Q: The target is a DUF1840 domain-containing protein from Alcaligenaceae: MLVVFHSKAAAEVLMFSKHALPILKAAGKPYTDTLPERGVITRDQLDAAIKGIEQAIASDTESEFPDDHNDNNDSKEHPIAQPVSFRRRAFPLLAMLRLSREHDADVIWEPAPTW

The starting antibody Fv, numbered sequentially along each chain, is: VH: EVQLVQSGAEVKKPGSSVKVSCKASGYTFNRYAISWVRQAPGQGLEWMGVIYPFFGEANYAQKFQGRVTITADESTSTAYMELSSLRSEDTAVYYCARSLGRLSLRFAYWGQGTLVTVSS VL: NFMLTQPHSVSESPGKTVTISCTRSSGSDLKLNAQWYQQRPGSAPTTVIYENNKRPSGVPDRFSGSIDSSSNSASLTISGLKTEDEADYYCQSADPKEYYAVFGGGTKLTVL

The predicted pose of the binder on its target:
Amino acid sequence: MLVVFHSKAAAEVLMFSKHALPILKAAGKPYTDTLPERGVITRDQLDAAIKGIEQAIASDTESEFPDDHNDNNDSKEHPIAQPVSFRRRAFPLLAMLRLSREHDADVIWEPAPTW
Amino acid sequence: EVQLVQSGAEVKKPGSSVKVSCKASGYTFNRYAISWVRQAPGQGLEWMGVIYPFFGEANYAQKFQGRVTITADESTSTAYMELSSLRSEDTAVYYCARSLGRLSLRFAYWGQGTLVTVSS
Amino acid sequence: NFMLTQPHSVSESPGKTVTISCTRSSGSDLKLNAQWYQQRPGSAPTTVIYENNKRPSGVPDRFSGSIDSSSNSASLTISGLKTEDEADYYCQSADPKEYYAVFGGGTKLTVL
């Protein structure tokens, strides 16, 4: 499922729910296996959400370069074999949350338009 | 007007990787999804995955999950498909296809195809 | 994932009408959304029908598409058959919630 995030403070962010789920769990949502199709991070929750995601990014730094320091010399072949880092996927949403905090705005998500 | 021009044919050894390019022109690149579709000799069309350039999101057919990576470079209006751990069964013509709309998986325009041959 | 089933081959004489079927496997409540592609030997596919029954600009009106919800199937109909219509034809659909596409196995049309 593709979801869209909205805030009056920022441009929309689109993400597949499987990628959004770990980011929203880091933001403090109680989800386990499935992202709800719709939801909100209220303005009162933004500071904690931002800090949770920032902390998760800091913990993920080692996995961003798991093989570069080790060996097997496949670093040039592995740029595409490495999954997109949590940090890279989280950054657009984190930016939206920061702008929303500055402008005292909620962040919502819903399913992307049907086609 | 709308054109998808793919990179040339490639011959690869088993276990290696291939990266095929698809240069788009005649439209606003990031407004449309690009899918990759392959066709083994004498076989049908097989969908591999899609990239949404504006959002940088991709989705892959389960069969190729973990072996395929689809990317896009907005600055050059070029989509890429890279397939790793190649086997002889991966010998096929690889097509890029532009979607009709921003999110849809309805293909409007097709590239000319790129033959990838995997042999010892 | 679902599957799309097409007849392996069909044939008909010039000037006649042919219909190629495409049946979706069980059991989605989702409306069938079908596309049809023509592929001549040695060539890339081209789109002849999208959104069940719409033709891209430049596709002759003798190409038409339809769906039948009761049989969970789509059909491509080519009237006034020409020898140039001899090609492989693929139906294709997608899951708009899970964002994956599926092709049928293809139908070889012979114009005798």

A: All structures and binding outcomes discussed here are computed, not measured.

Q: In the first trial, does light Pro96Asp loosen the binder's grip on the target?

A: Yes, its predicted grip loosens greatly. Light Pro96, in CDR-L3, rests against target Trp115, and with aspartate no reliable binding pose emerges. Trading a rigid, nonpolar ring for a charge beside tryptophan may be costly in this setting. The starting design remains the current lead.

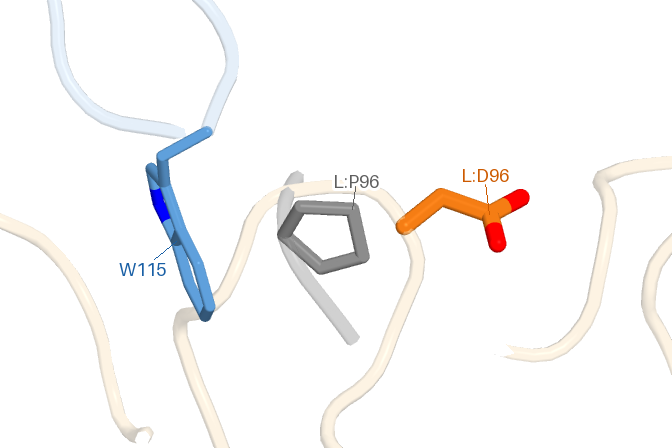
Light Pro96Asp is overlaid on the earlier pose beside target Trp115, with the old side chain gray, the new one orange and the target blue. In every panel, a dashed line is a polar contact in that particular model; the text goes by what most predictions agree on, which may be fewer bonds.

Q: Is light Ala94Asn tolerated without loss of affinity?

A: No, predicted affinity falls sharply. This CDR-L3 alanine also touches target Trp115, and the variant cannot be placed with confidence. A larger, polar side chain may fit poorly where a methyl group sits.

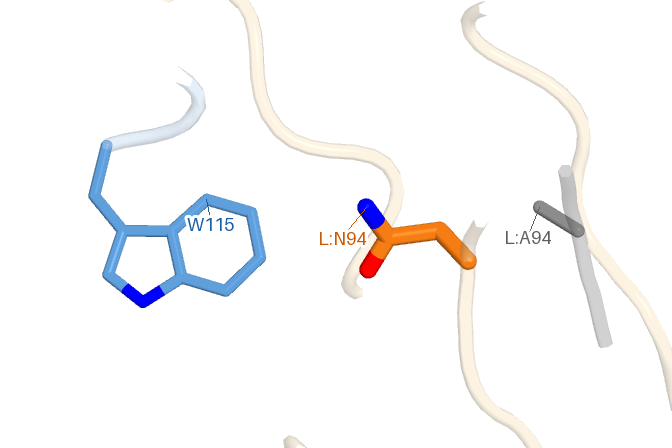
Light Ala94Asn is shown with target Trp115.

Q: Does light Tyr99Phe hurt binding?

A: Yes, it is predicted to hurt badly. Light Tyr99, in CDR-L3, lies against target Leu2, Phe16 and Trp115 and hydrogen-bonds to that tryptophan. Phenylalanine lacks only the hydroxyl, yet yields no dependable pose, suggesting that an aromatic ring alone is not enough here.

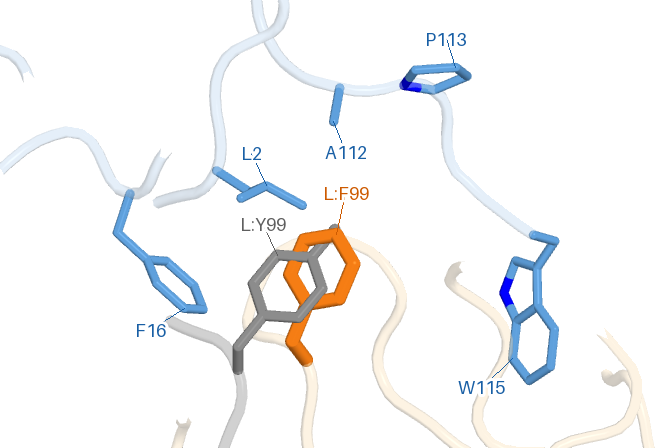
Light Tyr99Phe is shown with target Leu2, Phe16, Ala112, Pro113 and Trp115.

Q: Is heavy Arg102Lys predicted to improve on the current lead?

A: No, it is a step backward. The CDR-H3 arginine forms a salt bridge with target Glu12, whereas lysine makes no lasting contact. Two hydrogen bonds also disappear, from heavy Glu57 to the target Phe16 backbone and from light Tyr99 to target Trp115. Since the charge is preserved, arginine's reach and forked tip probably matter.

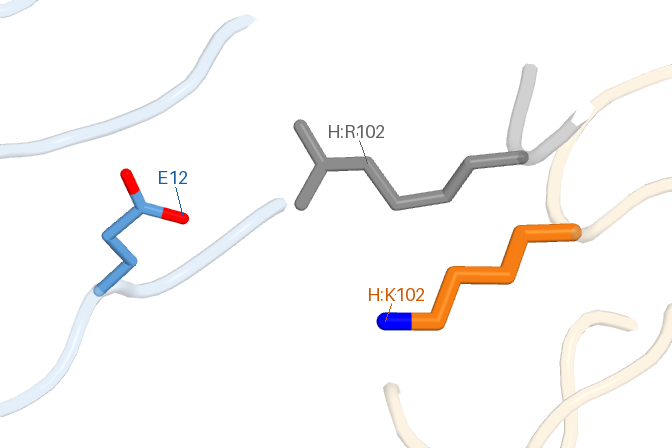
Heavy Arg102Lys is shown with target Glu12.

Q: Do heavy Glu57Met, Ser104Ile and Leu105Trp together weaken or strengthen binding?

A: They greatly weaken predicted binding. Heavy Glu57, in CDR-H2, touches target Met15, Phe16 and His19, hydrogen-bonds to His19 and the Phe16 backbone, and pairs with target Arg89. Heavy Ser104 and Leu105, in CDR-H3, both meet target Trp115. The variant has no convincing pose. Methionine cannot reproduce glutamate's polar network, and the two bulkier residues may crowd the tryptophan, but the blame cannot be apportioned.

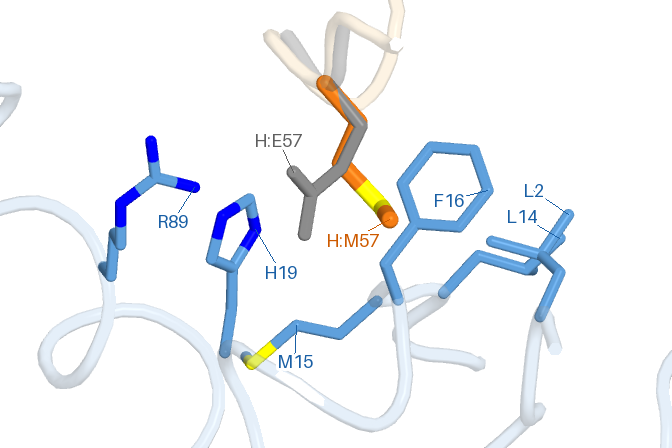
Heavy Glu57Met is overlaid on the earlier pose near target Met15, Phe16, His19 and Arg89.

Q: Where does heavy Tyr52Leu belong: stronger binder, weaker binder or no change?

A: It is a stronger predicted binder and becomes the current lead. This CDR-H2 position switches from target Phe16 to Leu2, and the pose shifts. Heavy Leu103 gains contact with target Leu14, Pro113 and Thr114, while heavy Leu105, heavy Arg106 and light Ala94 stop packing against target Trp115. The smaller leucine may let the nonpolar surfaces settle together more closely.

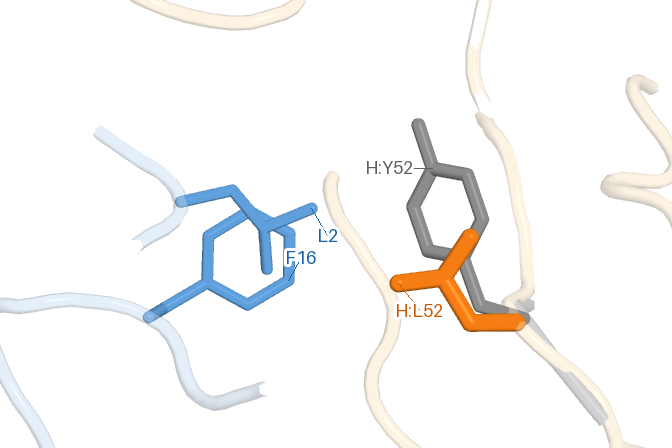
Heavy Tyr52Leu is shown with target Leu2 and Phe16.

Q: If light Pro96Asp is made on this new lead, does it lose grip?

A: Yes, the modelled grip loosens. Both residues touch target Thr114 and hydrogen-bond to it through their backbone, but aspartate gives up proline's contact with target Trp115. Heavy Glu57 also loses its hydrogen bond to target His19. These losses apparently outweigh new hydrogen bonds from heavy Arg106 and light Lys97 to the target backbone at Thr114 and Met1, respectively.

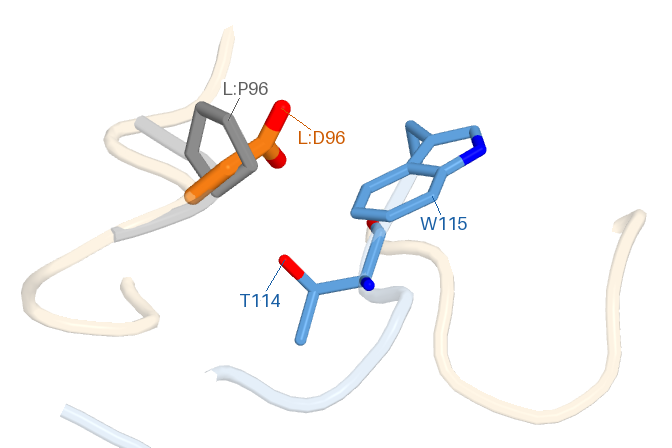
Light Pro96Asp is shown with target Thr114 and Trp115.

Q: Are heavy Asn59Tyr, heavy Leu103Trp and light Pro96Tyr tolerated together?

A: No, much of the predicted affinity is lost. In the current lead, heavy Asn59 in CDR-H2 meets target Phe16, heavy Leu103 in CDR-H3 nestles among target Leu2, Leu14, Pro113 and Thr114, and light Pro96 contacts target Thr114 and Trp115. No trustworthy pose remains. Three large aromatics may overfill the interface, though none is tested alone.

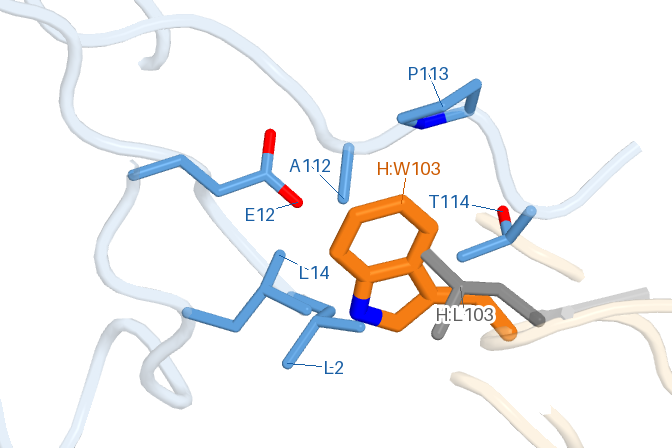
Heavy Leu103Trp is overlaid on the earlier pose near target Leu2, Leu14, Pro113 and Thr114.

Q: Does combining heavy Asn59Gly, heavy Arg106Asn and light Tyr99Arg hurt binding?

A: Yes, computed binding suffers severely. Beforehand, heavy Asn59 touches target Phe16, heavy Arg106 in CDR-H3 hydrogen-bonds to the target Trp115 backbone, and light Tyr99 lies against target Phe16 and Thr114. The variant cannot be positioned reliably. Disturbing two partners of Phe16 is a plausible cause, but the trial isolates no single substitution.

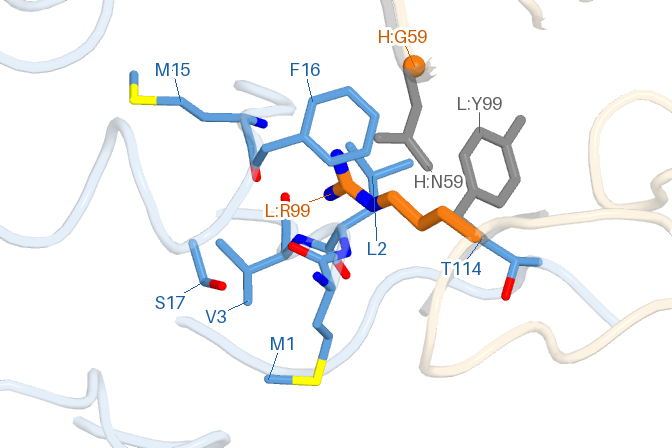
Light Tyr99Arg and heavy Asn59Gly are overlaid on the earlier pose near target Leu2, Met15, Phe16 and Thr114.

Q: Are heavy Ser99Gly, heavy Gly101Arg and light Pro96Asp together predicted to improve on the current lead?

A: Yes, they are an improvement, and all three carry forward. In CDR-H3, position 99 has no stable target contact before or after, while the new Arg101 reaches target Trp115, which glycine did not. Light Asp96 retains proline's contacts with target Thr114 and Trp115. Heavy Arg106 trades its hydrogen bond to Trp115 for packing, and heavy Glu57 loses its bond to target His19.

Arginine's flat, charged tip suits an aromatic ring, and the added positive charge might help accommodate an aspartate that is unfavorable alone. Still, the gain belongs to the combination.

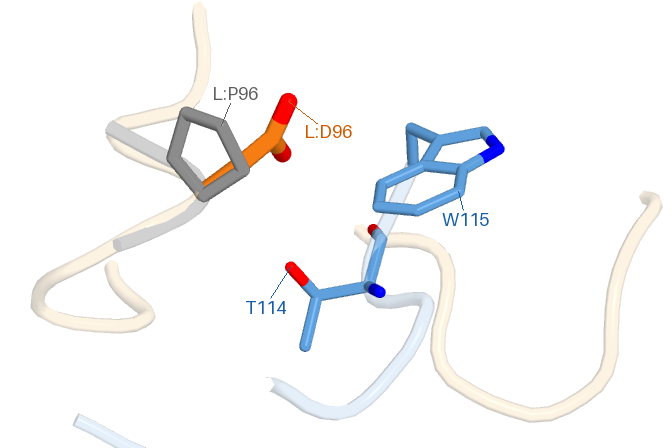
Light Pro96Asp is shown beside target Thr114 and Trp115.

Q: Does light Ala94Asn weaken or strengthen binding in this background?

A: It weakens predicted binding. Neither residue now holds a contact with the target, and heavy Arg106 even regains its hydrogen bond to the target Trp115 backbone. The contacts do not explain the loss.

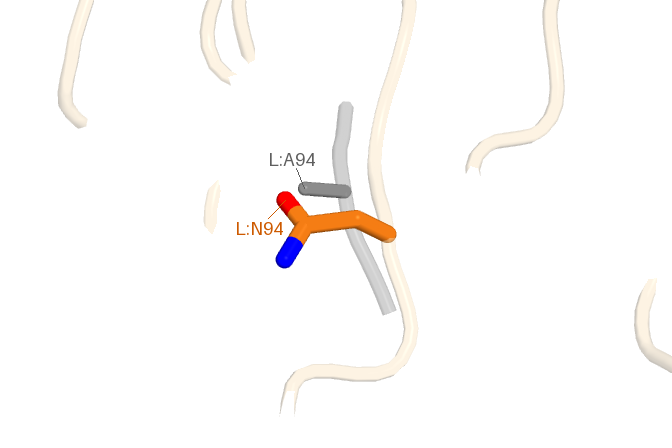
Light Ala94Asn is shown with no target residue near enough to draw.

Q: How do light Asn33Tyr, Ala34Val and Lys97Val sort as a group: stronger, weaker or unchanged?

A: They give a weaker predicted binder. The CDR-L1 positions, 33 and 34, make no persistent target contact in either form. In CDR-L3, Val97 preserves lysine's contact with target Met1 but loses its salt bridge to target Glu37. Heavy Phe55 moves from target Val13 to Met15, and heavy Arg101 adds a hydrogen bond to the target Trp115 backbone. The missing charge pair may be responsible, though the CDR-L1 substitutions could contribute.

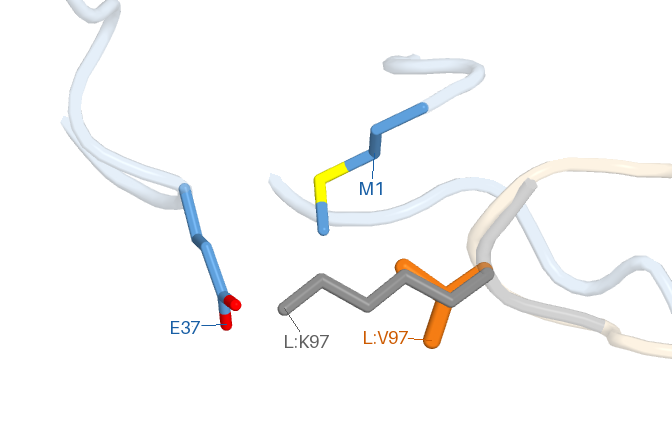
Light Lys97Val is shown with target Met1 and Glu37.

Q: Would the light Tyr99Gln variant lose grip on the target?

A: Yes, its expected grip is far looser. The tyrosine sits against target Phe16 and Thr114 in the current lead, and glutamine gives no credible pose. A flexible amide can form hydrogen bonds, but probably cannot replace the ring's broad surface.

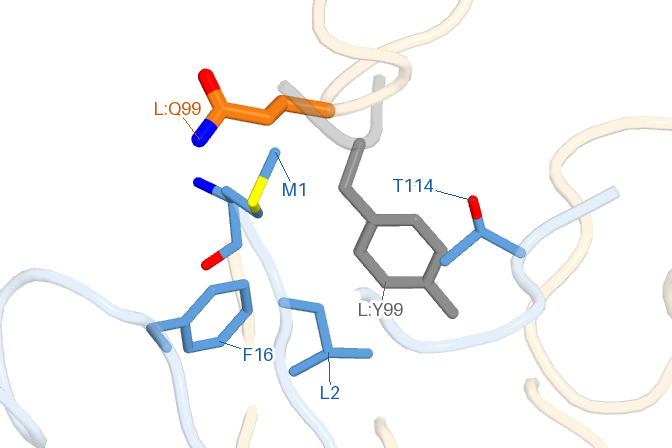
Light Tyr99Gln is overlaid on the earlier pose near target Met1, Leu2, Phe16 and Thr114.

Q: Is heavy Arg101Tyr tolerated with affinity intact?

A: No, predicted affinity drops. Arginine lies against target Trp115, while tyrosine only grazes it. Heavy Phe55 exchanges target Val13 for Met15 and Phe16, and heavy Arg106 gains a hydrogen bond to the target Thr114 backbone, without making up the difference. A long, flexible cation seems to meet this tryptophan better than a stiff ring does.

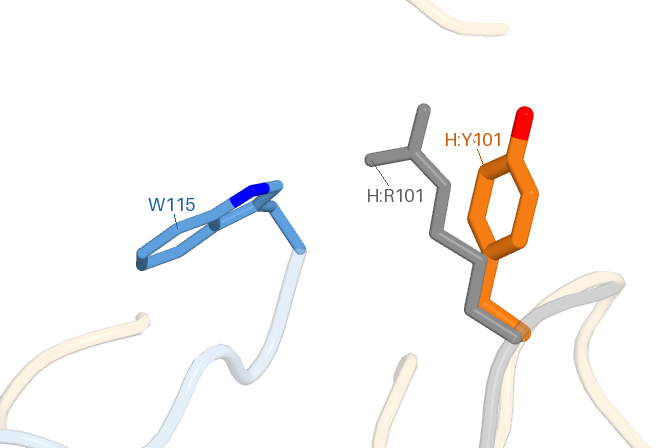
Heavy Arg101Tyr is shown with target Trp115.

Q: Does heavy Arg102Gly hurt binding?

A: Yes, it hurts modelled binding. Glycine loses the salt bridge to target Glu12 and offers no contact in return, although heavy Arg101 and Arg106 gain hydrogen bonds to the target backbone at Trp115 and Thr114, respectively. Together with the lysine result, this suggests that the arginine's pairing is worth preserving.

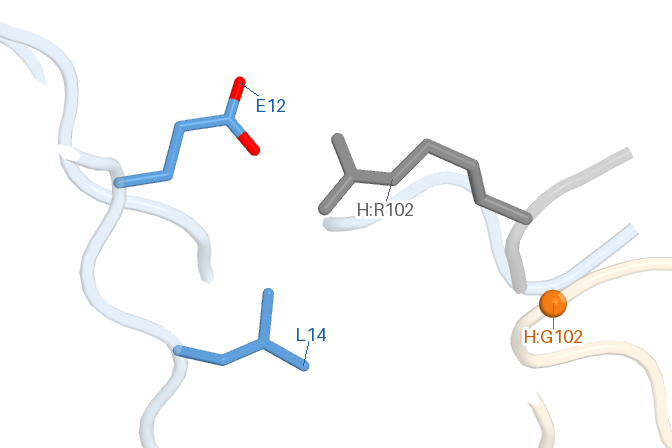
Heavy Arg102Gly is shown with target Glu12 and Leu14.

Q: Is heavy Phe54Leu predicted to be an advance on the current lead?

A: Yes, it improves on it and takes its place. Neither residue at this CDR-H2 position steadily touches the target. However, nearby heavy Glu57 recovers its contact with target Met15 and its hydrogen bonds to target His19 and the Phe16 backbone. The benefit looks indirect, perhaps because a smaller side chain lets the loop sit better.

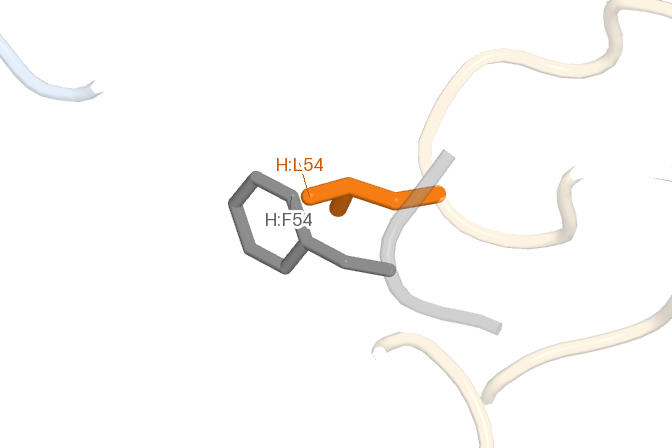
Heavy Phe54Leu is shown with no target residue within drawing range.

Q: Does light Tyr99Val weaken or strengthen binding?

A: It weakens predicted binding by a wide margin. Tyrosine contacts target Leu2, Phe16 and Thr114, whereas valine meets Phe16 and Trp115 in a shifted pose. Heavy Arg102 loses its salt bridge to target Glu12, and heavy Leu103 leaves target Pro113 and Thr114 for Trp115. A new hydrogen bond from heavy Asn59 to target Lys18 does not compensate. The tyrosine appears to help align the wider interface.

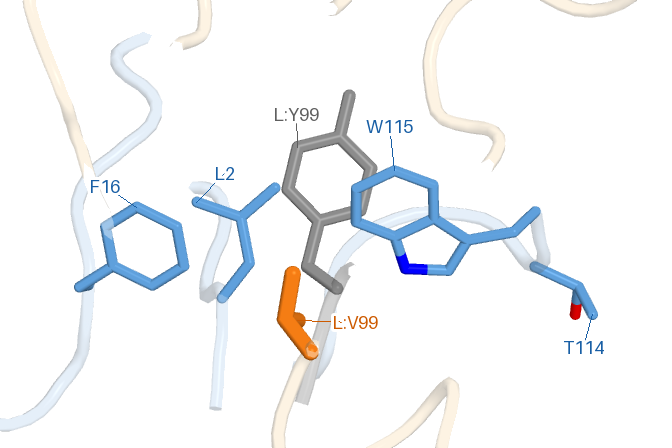
Light Tyr99Val is shown with target Leu2, Phe16, Thr114 and Trp115.

Q: Which design is best overall?

A: It carries heavy Tyr52Leu, Phe54Leu, Ser99Gly and Gly101Arg, plus light Pro96Asp. It is predicted to bind far better than the start, with a confidently modelled interface. Its sequence is: VH: EVQLVQSGAEVKKPGSSVKVSCKASGYTFNRYAISWVRQAPGQGLEWMGVILPLFGEANYAQKFQGRVTITADESTSTAYMELSSLRSEDTAVYYCARGLRRLSLRFAYWGQGTLVTVSS VL: NFMLTQPHSVSESPGKTVTISCTRSSGSDLKLNAQWYQQRPGSAPTTVIYENNKRPSGVPDRFSGSIDSSSNSASLTISGLKTEDEADYYCQSADDKEYYAVFGGGTKLTVL

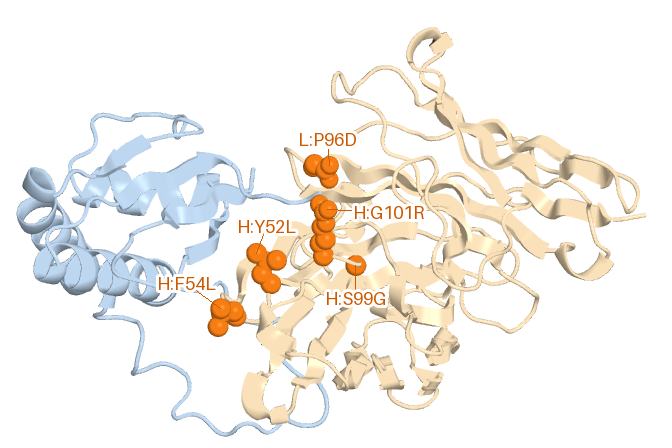
The final complex shows the target in pale blue, the binder in pale orange and the side chains that differ from the start as orange spheres.

Q: What does this target want from a binder?

A: The predictions favor moderately sized nonpolar side chains, heavy Leu52 and Leu103, against target Leu2 and Leu14, with heavy Phe55 covering target Val13 and Leu14. They strongly favor tyrosine at light 99, against target Leu2, Phe16 and Thr114. Phenylalanine, glutamine and valine each fall far short there.

They also favor matched charges: heavy Arg102 with target Glu12, light Lys97 with target Glu37, and heavy Glu57 with target Arg89, though only the first is tested alone. Heavy Glu57 also supplies hydrogen bonds, apparently helped by leucine at heavy 54. Target Trp115 is met by heavy Arg101, Ser104 and Arg106 and by light Asp96, an aspartate that features in a gain only alongside heavy Gly99 and Arg101.

The predictions argue against breaking those salt bridges, adding several bulky residues at once, or placing tyrosine at heavy 101 or asparagine at light 94. Even conservative substitutions can cost predicted affinity, and positions without direct target contact can move it either way.